Reshaping a nanobody against a blue-light-activated protein

The surface this nanobody covers is mainly one helix of a blue-light-activated protein from Methylobacterium gregans. It exposes a strip of hydrophobic side chains with an acidic residue near either end.

Target sequence: MNAHLPAPSPVVLVVEDESLVRMVAVDILEDEGFTILEAANADEAWAILEGRADIGVLFTDVNMPGMMDGLALATLVAERWPHIRLVITSGRRGFGNSEMPDNGQFVQKPYRQIDLMSAIAHAA

Starting nanobody: QVQLVESGGGLVQAGGSLRLSCAASGSISSFNGMGWYRQAPGKERELVAAILILSGAPYYADSVKGRFTISRDNAKNTVYLQMNSLKPEDTAVYYCAADDPPDDRLYWGQGTQVTVSS

In silico complex, binder last:
């Protein structure tokens, strides 16, 4: 019989340009016991990713200001760090899983706590 | 649809105090979070304080820590911003914002002017 210890909660990088919306996502995820890092745009997110080896989940909004949007960020992350699970959110109707890297999960805004946790579980 | 109405702005001398109120048309206990933003002329709008439903912990921007206090009264569906030790740099239009799960955007009030004279 193989006893399997629960995996520790991954470090989640939350990427969201709107401050209150970002803090809400962080509040939900911290309530579930995750350790959270925050970025307001893709450039900040990239810098954090390059400086940390312990990030297991990227949680990003599709639409963000700057030279790189969240889908582009997610695509590059999937190539560079294939172990990182992708959770992608959008307020845009009609956006779905077919527009994402193969290992990405989509969560429609506005999100409820249960929808976020389901997406993270499937990404892991 | 949520409506937010701010009040309590005005003119105050430096070192003075003001209390802003944001009354919501619906129950604020169901919001994911509420906050106060401000925008000074020629500057980007910034979040200065927030209160989040799950943790209940307040957030404050570094520029206002120790001077501003956010609080809520669920019975009145109102969020407050107590602003003490006001500085001319606090002069701005202050906006209440709410994150309510059925919509994909923040709700915003119309704003209330705060002017701090030196």
């Amino acid at each position: 019989m193989n006893a399997h210890l629960p995996a520790p909660s991954p470090v989640v990088l939350v990427v969201e340009d709107e401050s209150l919306v970002r803090m809400v996502a962080v509040d939900i995820l911290e309530d579930e016991g995750f350790t959270i890092l925050e970025a307001a745009n893709a450039d900040e997110a990239w810098a954090i990713l390059e400086g940390r080896a312990d990030i297991g989940v990227l949680f990003t909004d599709v639409n963000m200001p700057g030279m790189m949007d969240g889908l582009a960020l997610a695509t590059l992350v999937a190539e560079r760090w294939p172990h990182i699970r992708l959770v992608i959110t959008s307020g845009r109707r009609g956006f779905g899983n077919s527009e994402m890297p193969d290992n990405g999960q989509f969560v429609q805004k506005p999100y409820r706590q249960i929808d976020l946790m389901s997406a993270i579980a499937h990404a892991a | 649809q949520v409506q937010l109405v701010e009040s309590g702005g005005g003119l105050v001398q430096a070192g003075g105090s003001l209390r802003l109120s944001c009354a919501a048309s619906g129950s604020i206990s169901s919001f994911n979070g509420m906050g106060w933003y401000r925008q000074a002329p020629g500057k980007e709008r910034e979040l200065v304080a927030a209160i989040l439903i799950l943790s209940g912990a307040p957030y404050y921007a570094d520029s206002v820590k120790g001077r501003f206090t956010i609080s809520r009264d669920n019975a009145k569906n109102t969020v407050y911003l107590q602003m003490n030790s006001l500085k001319p740099e606090d002069t701005a239009v202050y906006y209440c914002a709410a994150d309510d799960p059925p919509d994909d955007r923040l709700y915003w009030g119309q704003g209330t002017q705060v002017t701090v004279s030196s």

Every structure and outcome here is computed, and none has been confirmed by experiment. Numbering runs sequentially along each chain, with no antibody scheme.

At the start, the binder's Tyr37 hydrogen-bonds to the target's Glu18, its CDR2 loop lies against target Met23, Val24 and Asp27, and CDR3 reaches target Leu20 and Val21. Each round edits the working design, the best nanobody so far, and is judged against it.

The first round puts alanine in place of Leu54 and Leu106, asparagine in place of Asp99 and glutamate in place of Asp103. If these edits are introduced, predicted binding falls sharply. No reliable pose emerges. The leucines had covered target Asp27 and Ile28, and Glu18, Leu20 and Val21, respectively, so shortening both plausibly removes too much packing.

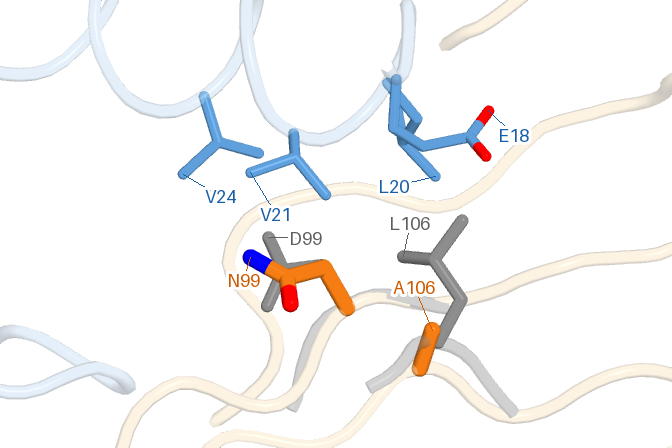
Asn99 and Ala106 near target Glu18, Leu20, Val21 and Val24, with old side chains gray, new ones orange and target residues blue. In every panel, a dashed line is a polar contact in that particular model; a bond that most other predictions lack is treated as absent in the text.

Valine in place of Tyr59, in CDR2, scores below the working design in predicted binding. The tyrosine had rested on target Met23, and valine may be too short to do so, though the variant's placement is too uncertain to tell.

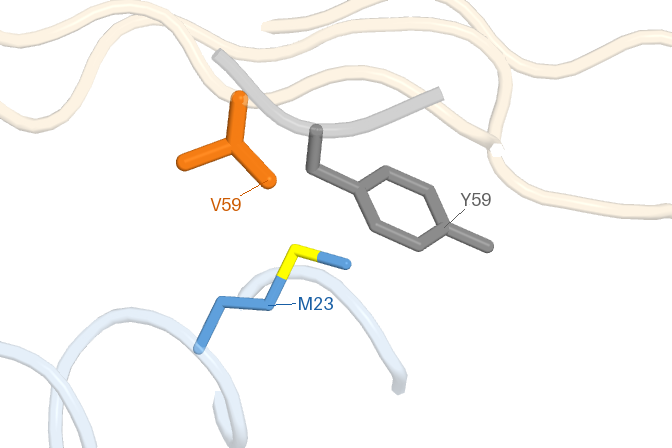
Valine in place of Tyr59, beside target Met23.

With leucine in place of Ala98, in CDR3, expected affinity is reduced. The alanine only grazed target Leu20, and the variant has no dependable pose. A light contact need not mean there is room for more bulk.

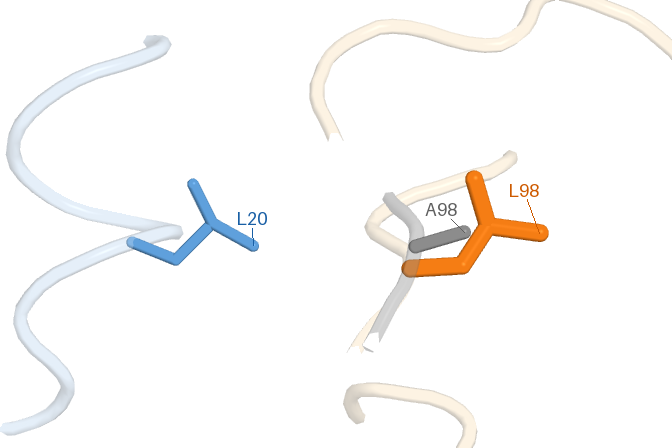
Leucine in place of Ala98, beside target Leu20.

Next come aspartate in place of Gly33, glycine in place of Ala50, tyrosine in place of Leu52 and serine in place of Asp99. The predicted verdict is weaker binding. The nanobody docks differently: Tyr52 leaves target Met23, Val24 and Asp27 for Ala42, Asp43, Trp46 and Met68, while Asp33 and Ser99 hydrogen-bond to the target backbone at Met67 and Gly66. These contacts replace the original fit instead of adding to it.

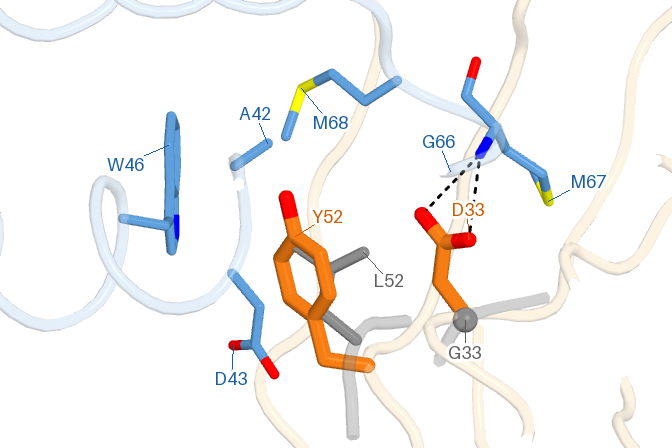
Tyr52 and Asp33 with target Ala42, Asp43, Trp46, Gly66, Met67 and Met68.

Glycine in place of Ala50 with phenylalanine in place of Leu52 ranks far below the working design in predicted binding. No convincing complex forms. A rigid ring may fit target Met23, Val24 and Asp27 less well than leucine, or glycine may loosen the supporting strand.

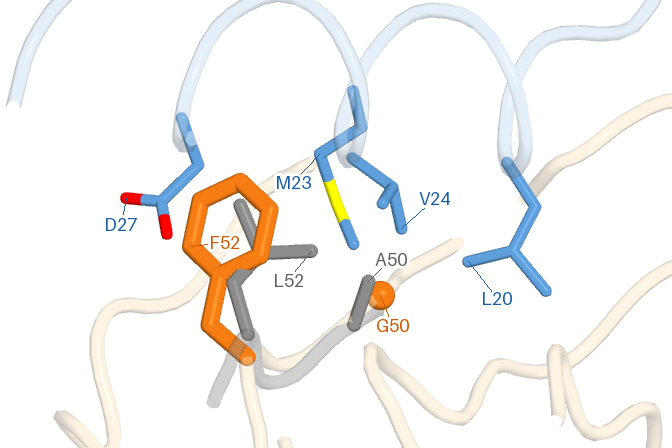
Phe52 and Gly50 near target Leu20, Met23, Val24 and Asp27.

After aspartate in place of Gly33, tyrosine in place of Leu52 and asparagine in place of Ser55 and Asp104, computed affinity is greatly reduced. The pose is unresolved. Leu52's packing and Ser55's hydrogen bonds to target Asp27 are disturbed together, while a charge is added near hydrophobic target Leu20 and Val24. Any of these could contribute.

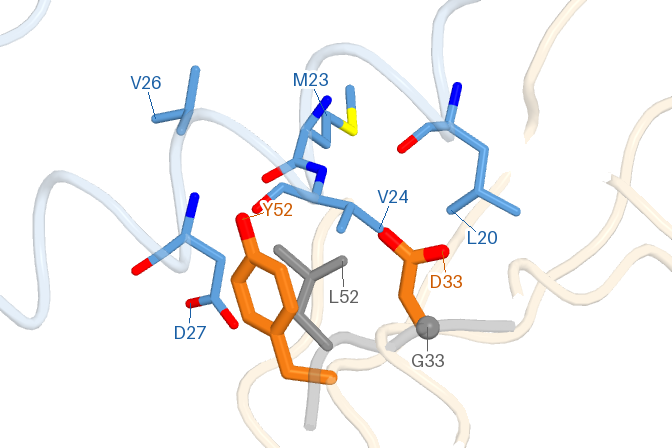
Tyr52 and Asp33 near target Leu20, Met23, Val24 and Asp27.

If phenylalanine is introduced in place of Asp104, predicted binding improves. The aspartate had packed only against target Gly91. The ring instead settles among target Val21, Val24, Ala25, Ile28 and Leu116, a hydrophobic pocket between helices. Burying nonpolar surface there is the likely benefit, and Phe104 joins the working design.

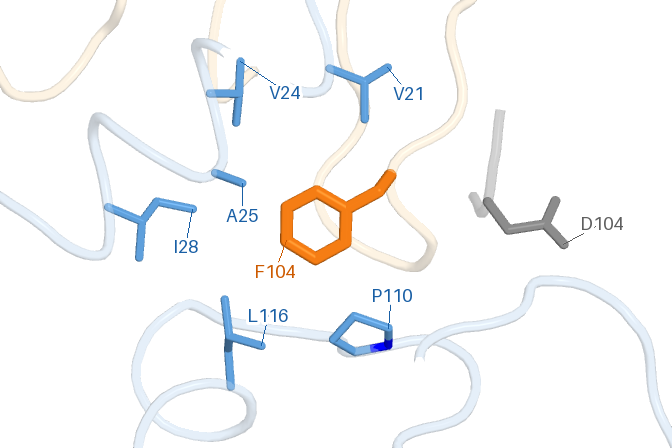
Phenylalanine in place of Asp104, with target Val21, Val24, Ala25, Ile28 and Leu116.

Phenylalanine in place of Asn32, valine in place of Asp99, arginine in place of Pro101 and glutamine in place of Arg105 together score above the working design in predicted binding. Phe32, in CDR1, extends that position's reach from target Val24 to Ile28. Valine removes a charge beside target Val24 and also covers Leu20 and Val21. The binder's Asp103 gains target Pro110, while its Leu106 loses target Leu20. Arg101 and Gln105 make no lasting contact, so the hydrophobic pair is the likelier cause, but all four are carried forward.

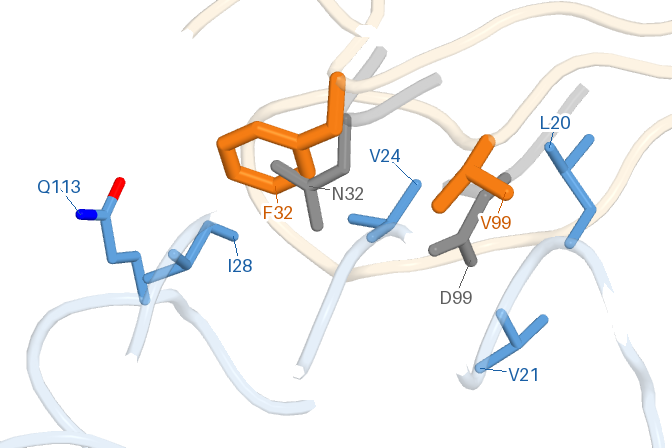
Phe32 and Val99 with target Leu20, Val21, Val24 and Ile28.

With glycine in place of Ser55 and isoleucine in place of Ala97, expected affinity is reduced. Ile97 gains packing on target Leu20, but position 55 loses its hydrogen bonds to target Asp27, and the binder's Val99 slips off target Val21. The added contact apparently does not repay the losses.

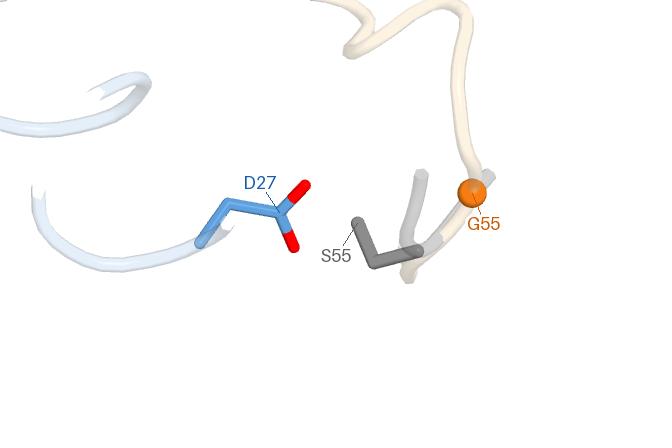
Glycine in place of Ser55, beside target Asp27.

Another round puts asparagine in place of Gly35, isoleucine in place of Leu52, phenylalanine in place of Tyr59 and leucine in place of Val99. The predicted verdict is a large impairment. No trustworthy pose remains. Three edits look conservative, but all alter side chains already fitted to the target helix, and the fourth may crowd target Leu20.

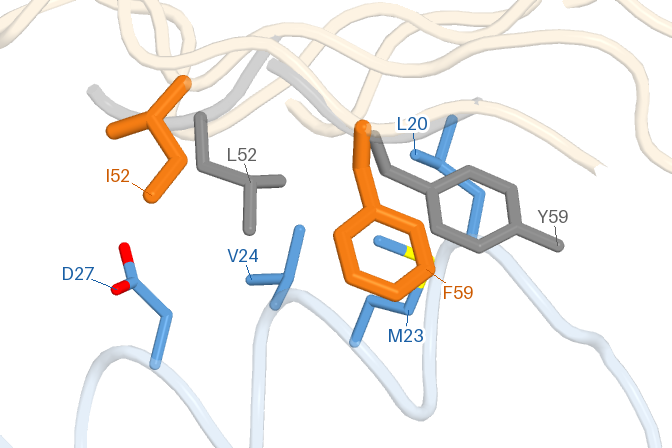
Ile52 and Phe59 near target Leu20, Met23, Val24 and Asp27.

Valine in place of Met34 with histidine in place of Leu54 scores about level with the working design in predicted binding. Position 34 still only brushes target Leu20. His54 trades packing on target Ile28 and Asp31 for a hydrogen bond to Asp31. The binder's backbone loses hydrogen bonds to target Asp27 and gains one from Pro102 to target Gln113. The exchanges seem to cancel, and neither edit is kept.

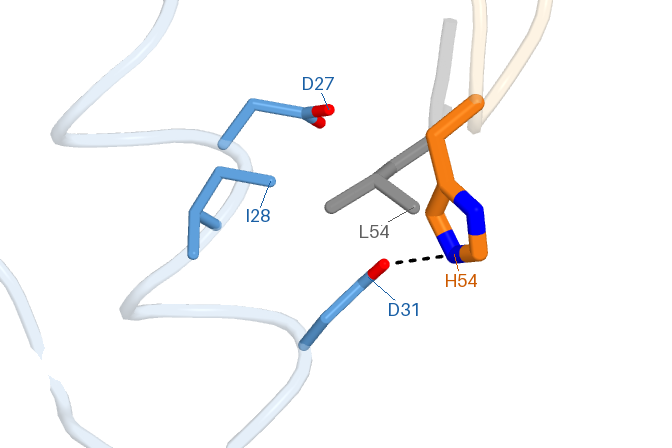
Histidine in place of Leu54, with target Asp27, Ile28 and Asp31.

After tyrosine in place of Leu52 and Pro102, lysine in place of Ser55 and phenylalanine in place of Tyr59, computed affinity drops. Lys55 forms salt bridges with target Asp27 and Glu30, and Phe59 keeps target Met23. However, Tyr52 no longer packs against target Asp27, Leu54 loses its backbone bond to it, and Tyr102 adds little. Complementary charges alone do not ensure a better design.

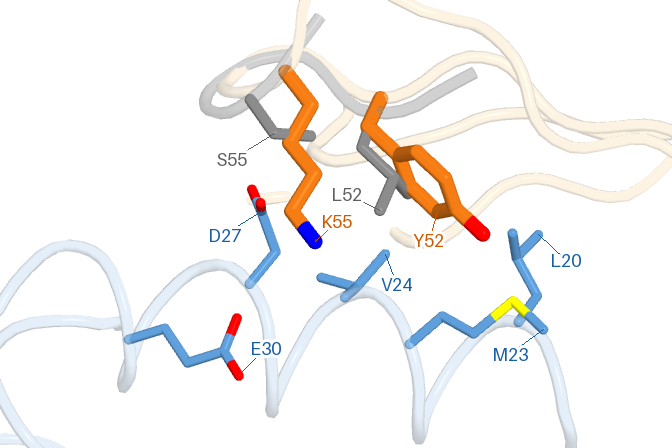
Tyr52 and Lys55 with target Met23, Val24, Asp27 and Glu30.

If leucine goes in place of Phe32 and Val99, glutamine in place of Gly35 and phenylalanine in place of Tyr59, predicted binding suffers heavily. The complex cannot be placed with confidence. Both leucines reshape the packing around target Val24, and glutamine adds bulk near target Leu20, but the contacts do not reveal which matters.

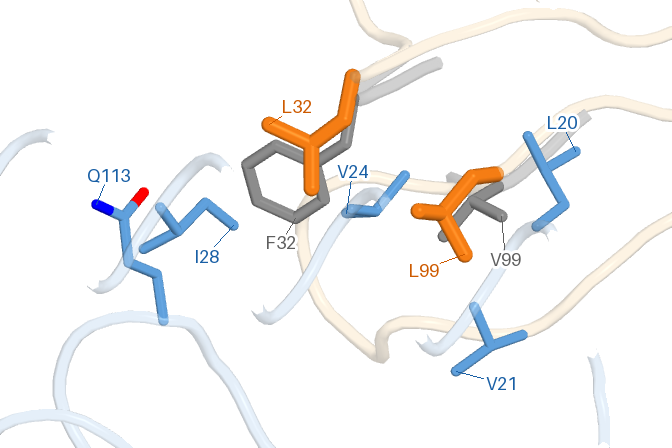
Leu99 and Leu32 near target Leu20, Val21, Val24 and Ile28.

Arginine in place of Leu54 with alanine in place of Pro102 ranks above the working design in predicted binding. Arg54 forms a salt bridge with target Asp31, a natural partner for a long, positive side chain. Ala102 hardly meets the target, though removing proline may relax CDR3. The binder's Ala50, Phe104 and Gln105 pick up packing on target Met23, Ala25 and Pro110, respectively, while Ser55 gives up its bonds to target Asp27. Credit cannot be divided, and both edits are kept.

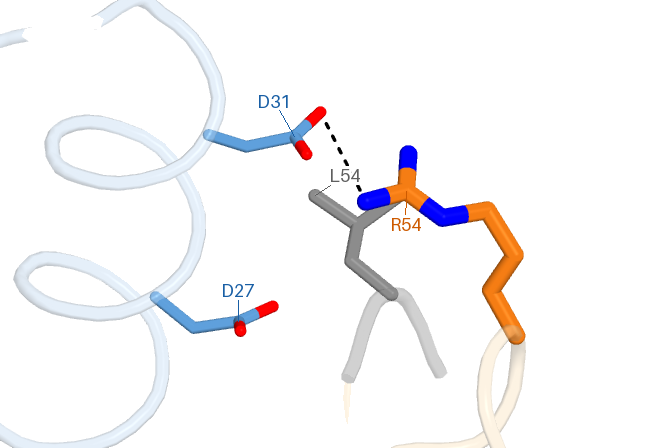
Arginine in place of Leu54, with target Asp27 and Asp31.

With tryptophan in place of Phe32 and proline in place of Gly33, expected affinity is reduced. Phe32 had covered target Val24, Ile28 and Gln113, whereas tryptophan holds no stable contact, perhaps because it is too large. Pro33 and Arg101 reach target Val24 and Ile28 instead, but Gln105 and Leu106 come away from target Pro110 and Leu20.

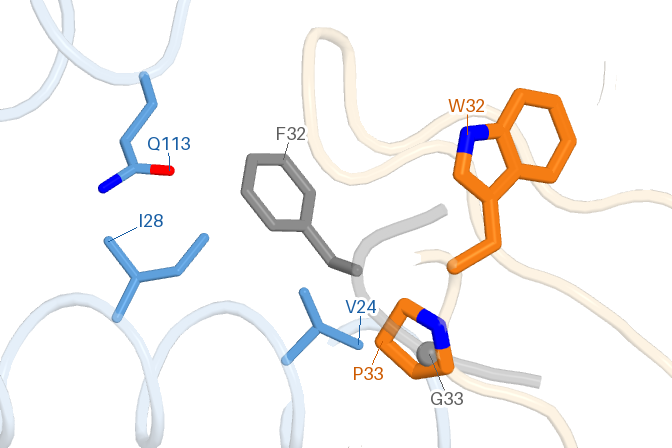
Trp32 and Pro33 near target Val24, Ile28 and Gln113.

Then come tyrosine in place of Phe32, phenylalanine in place of Val99, glutamine in place of Ala102 and glutamate in place of Gln105. The predicted verdict is weaker binding. Positions 32, 99 and 105 lose target Gln113, Leu20 and Pro110, respectively. Although the binder's Trp108 gains target Glu18, Phe104 loses target Val24, Ala25 and Ile28, suggesting that the larger ring at 99 displaces it.

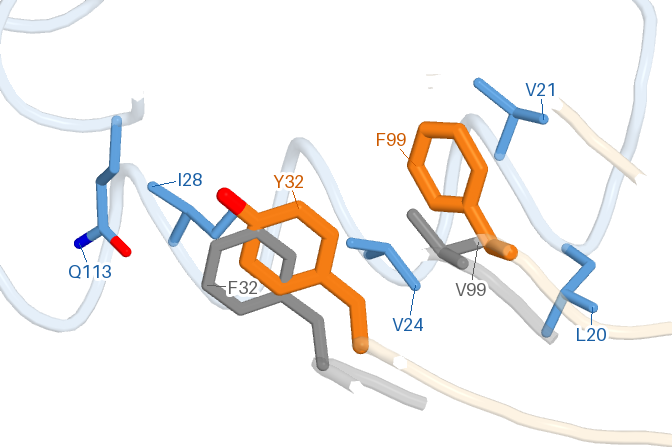
Phe99 and Tyr32 near target Leu20, Val21, Val24 and Ile28.

Phenylalanine in place of Gly35 and Tyr59, glycine in place of Asp103 and proline in place of Phe104 score far below the working design in predicted binding. No credible pose survives. Residues 103 and 104 had both made backbone hydrogen bonds with target Tyr111. Proline cannot donate such a bond and also removes the pocket-filling ring, a likely contributor to the loss.

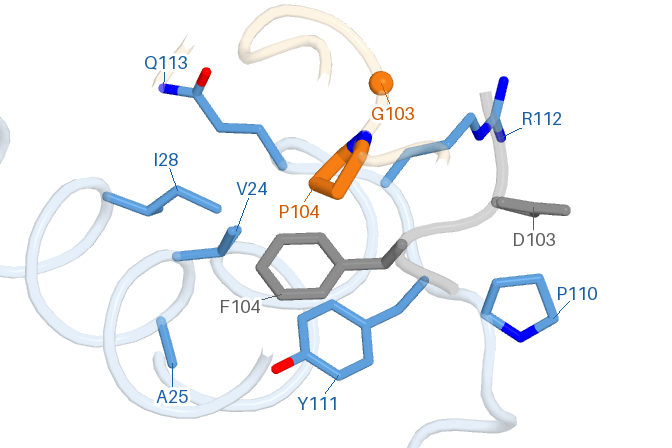
Pro104 and Gly103 near target Val24, Ala25, Ile28, Pro110 and Tyr111.

The best design overall carries Phe32, Arg54, Val99, Arg101, Ala102, Phe104 and Gln105. It is predicted to bind far better than the starting nanobody, with moderate confidence in the modelled interface.

Final nanobody: QVQLVESGGGLVQAGGSLRLSCAASGSISSFFGMGWYRQAPGKERELVAAILIRSGAPYYADSVKGRFTISRDNAKNTVYLQMNSLKPEDTAVYYCAAVDRADFQLYWGQGTQVTVSS

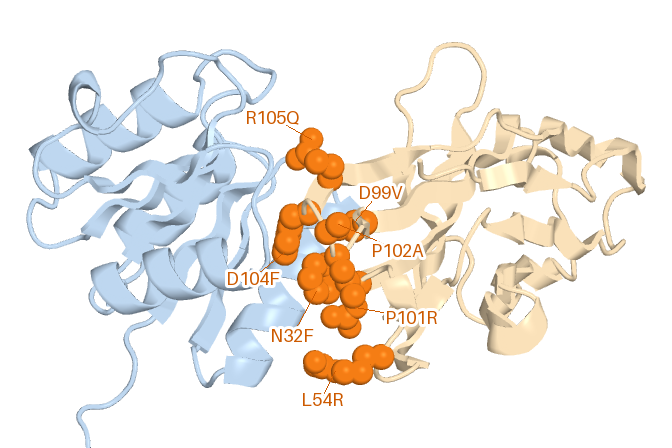
The final complex, with the target pale blue, the binder pale orange and side chains that differ from the start as orange spheres.

The predictions favor closely fitted hydrophobic side chains over the target's exposed helix. The clearest case is phenylalanine at binder position 104, in the pocket lined by target Val21, Val24, Ala25, Ile28, Tyr111 and Leu116. Beside it, they favor phenylalanine at 32 and a compact valine at 99. The binder's Leu52 and Tyr59 cover target Met23, and its Leu106 covers target Leu20.

Around this core, the favored design has polar anchors: Tyr37 bonded to target Glu18, a positive side chain at 54 facing target Asp31, and the backbone of 103 and 104 paired with target Tyr111.

The predictions discourage shortening Tyr59, putting leucine at 98 and losing the ring at 104. Designs with rings at 52, larger side chains at 32, 35 or 99, or a replaced Ser55 also fare worse, although those edits always come with others and their individual costs remain uncertain.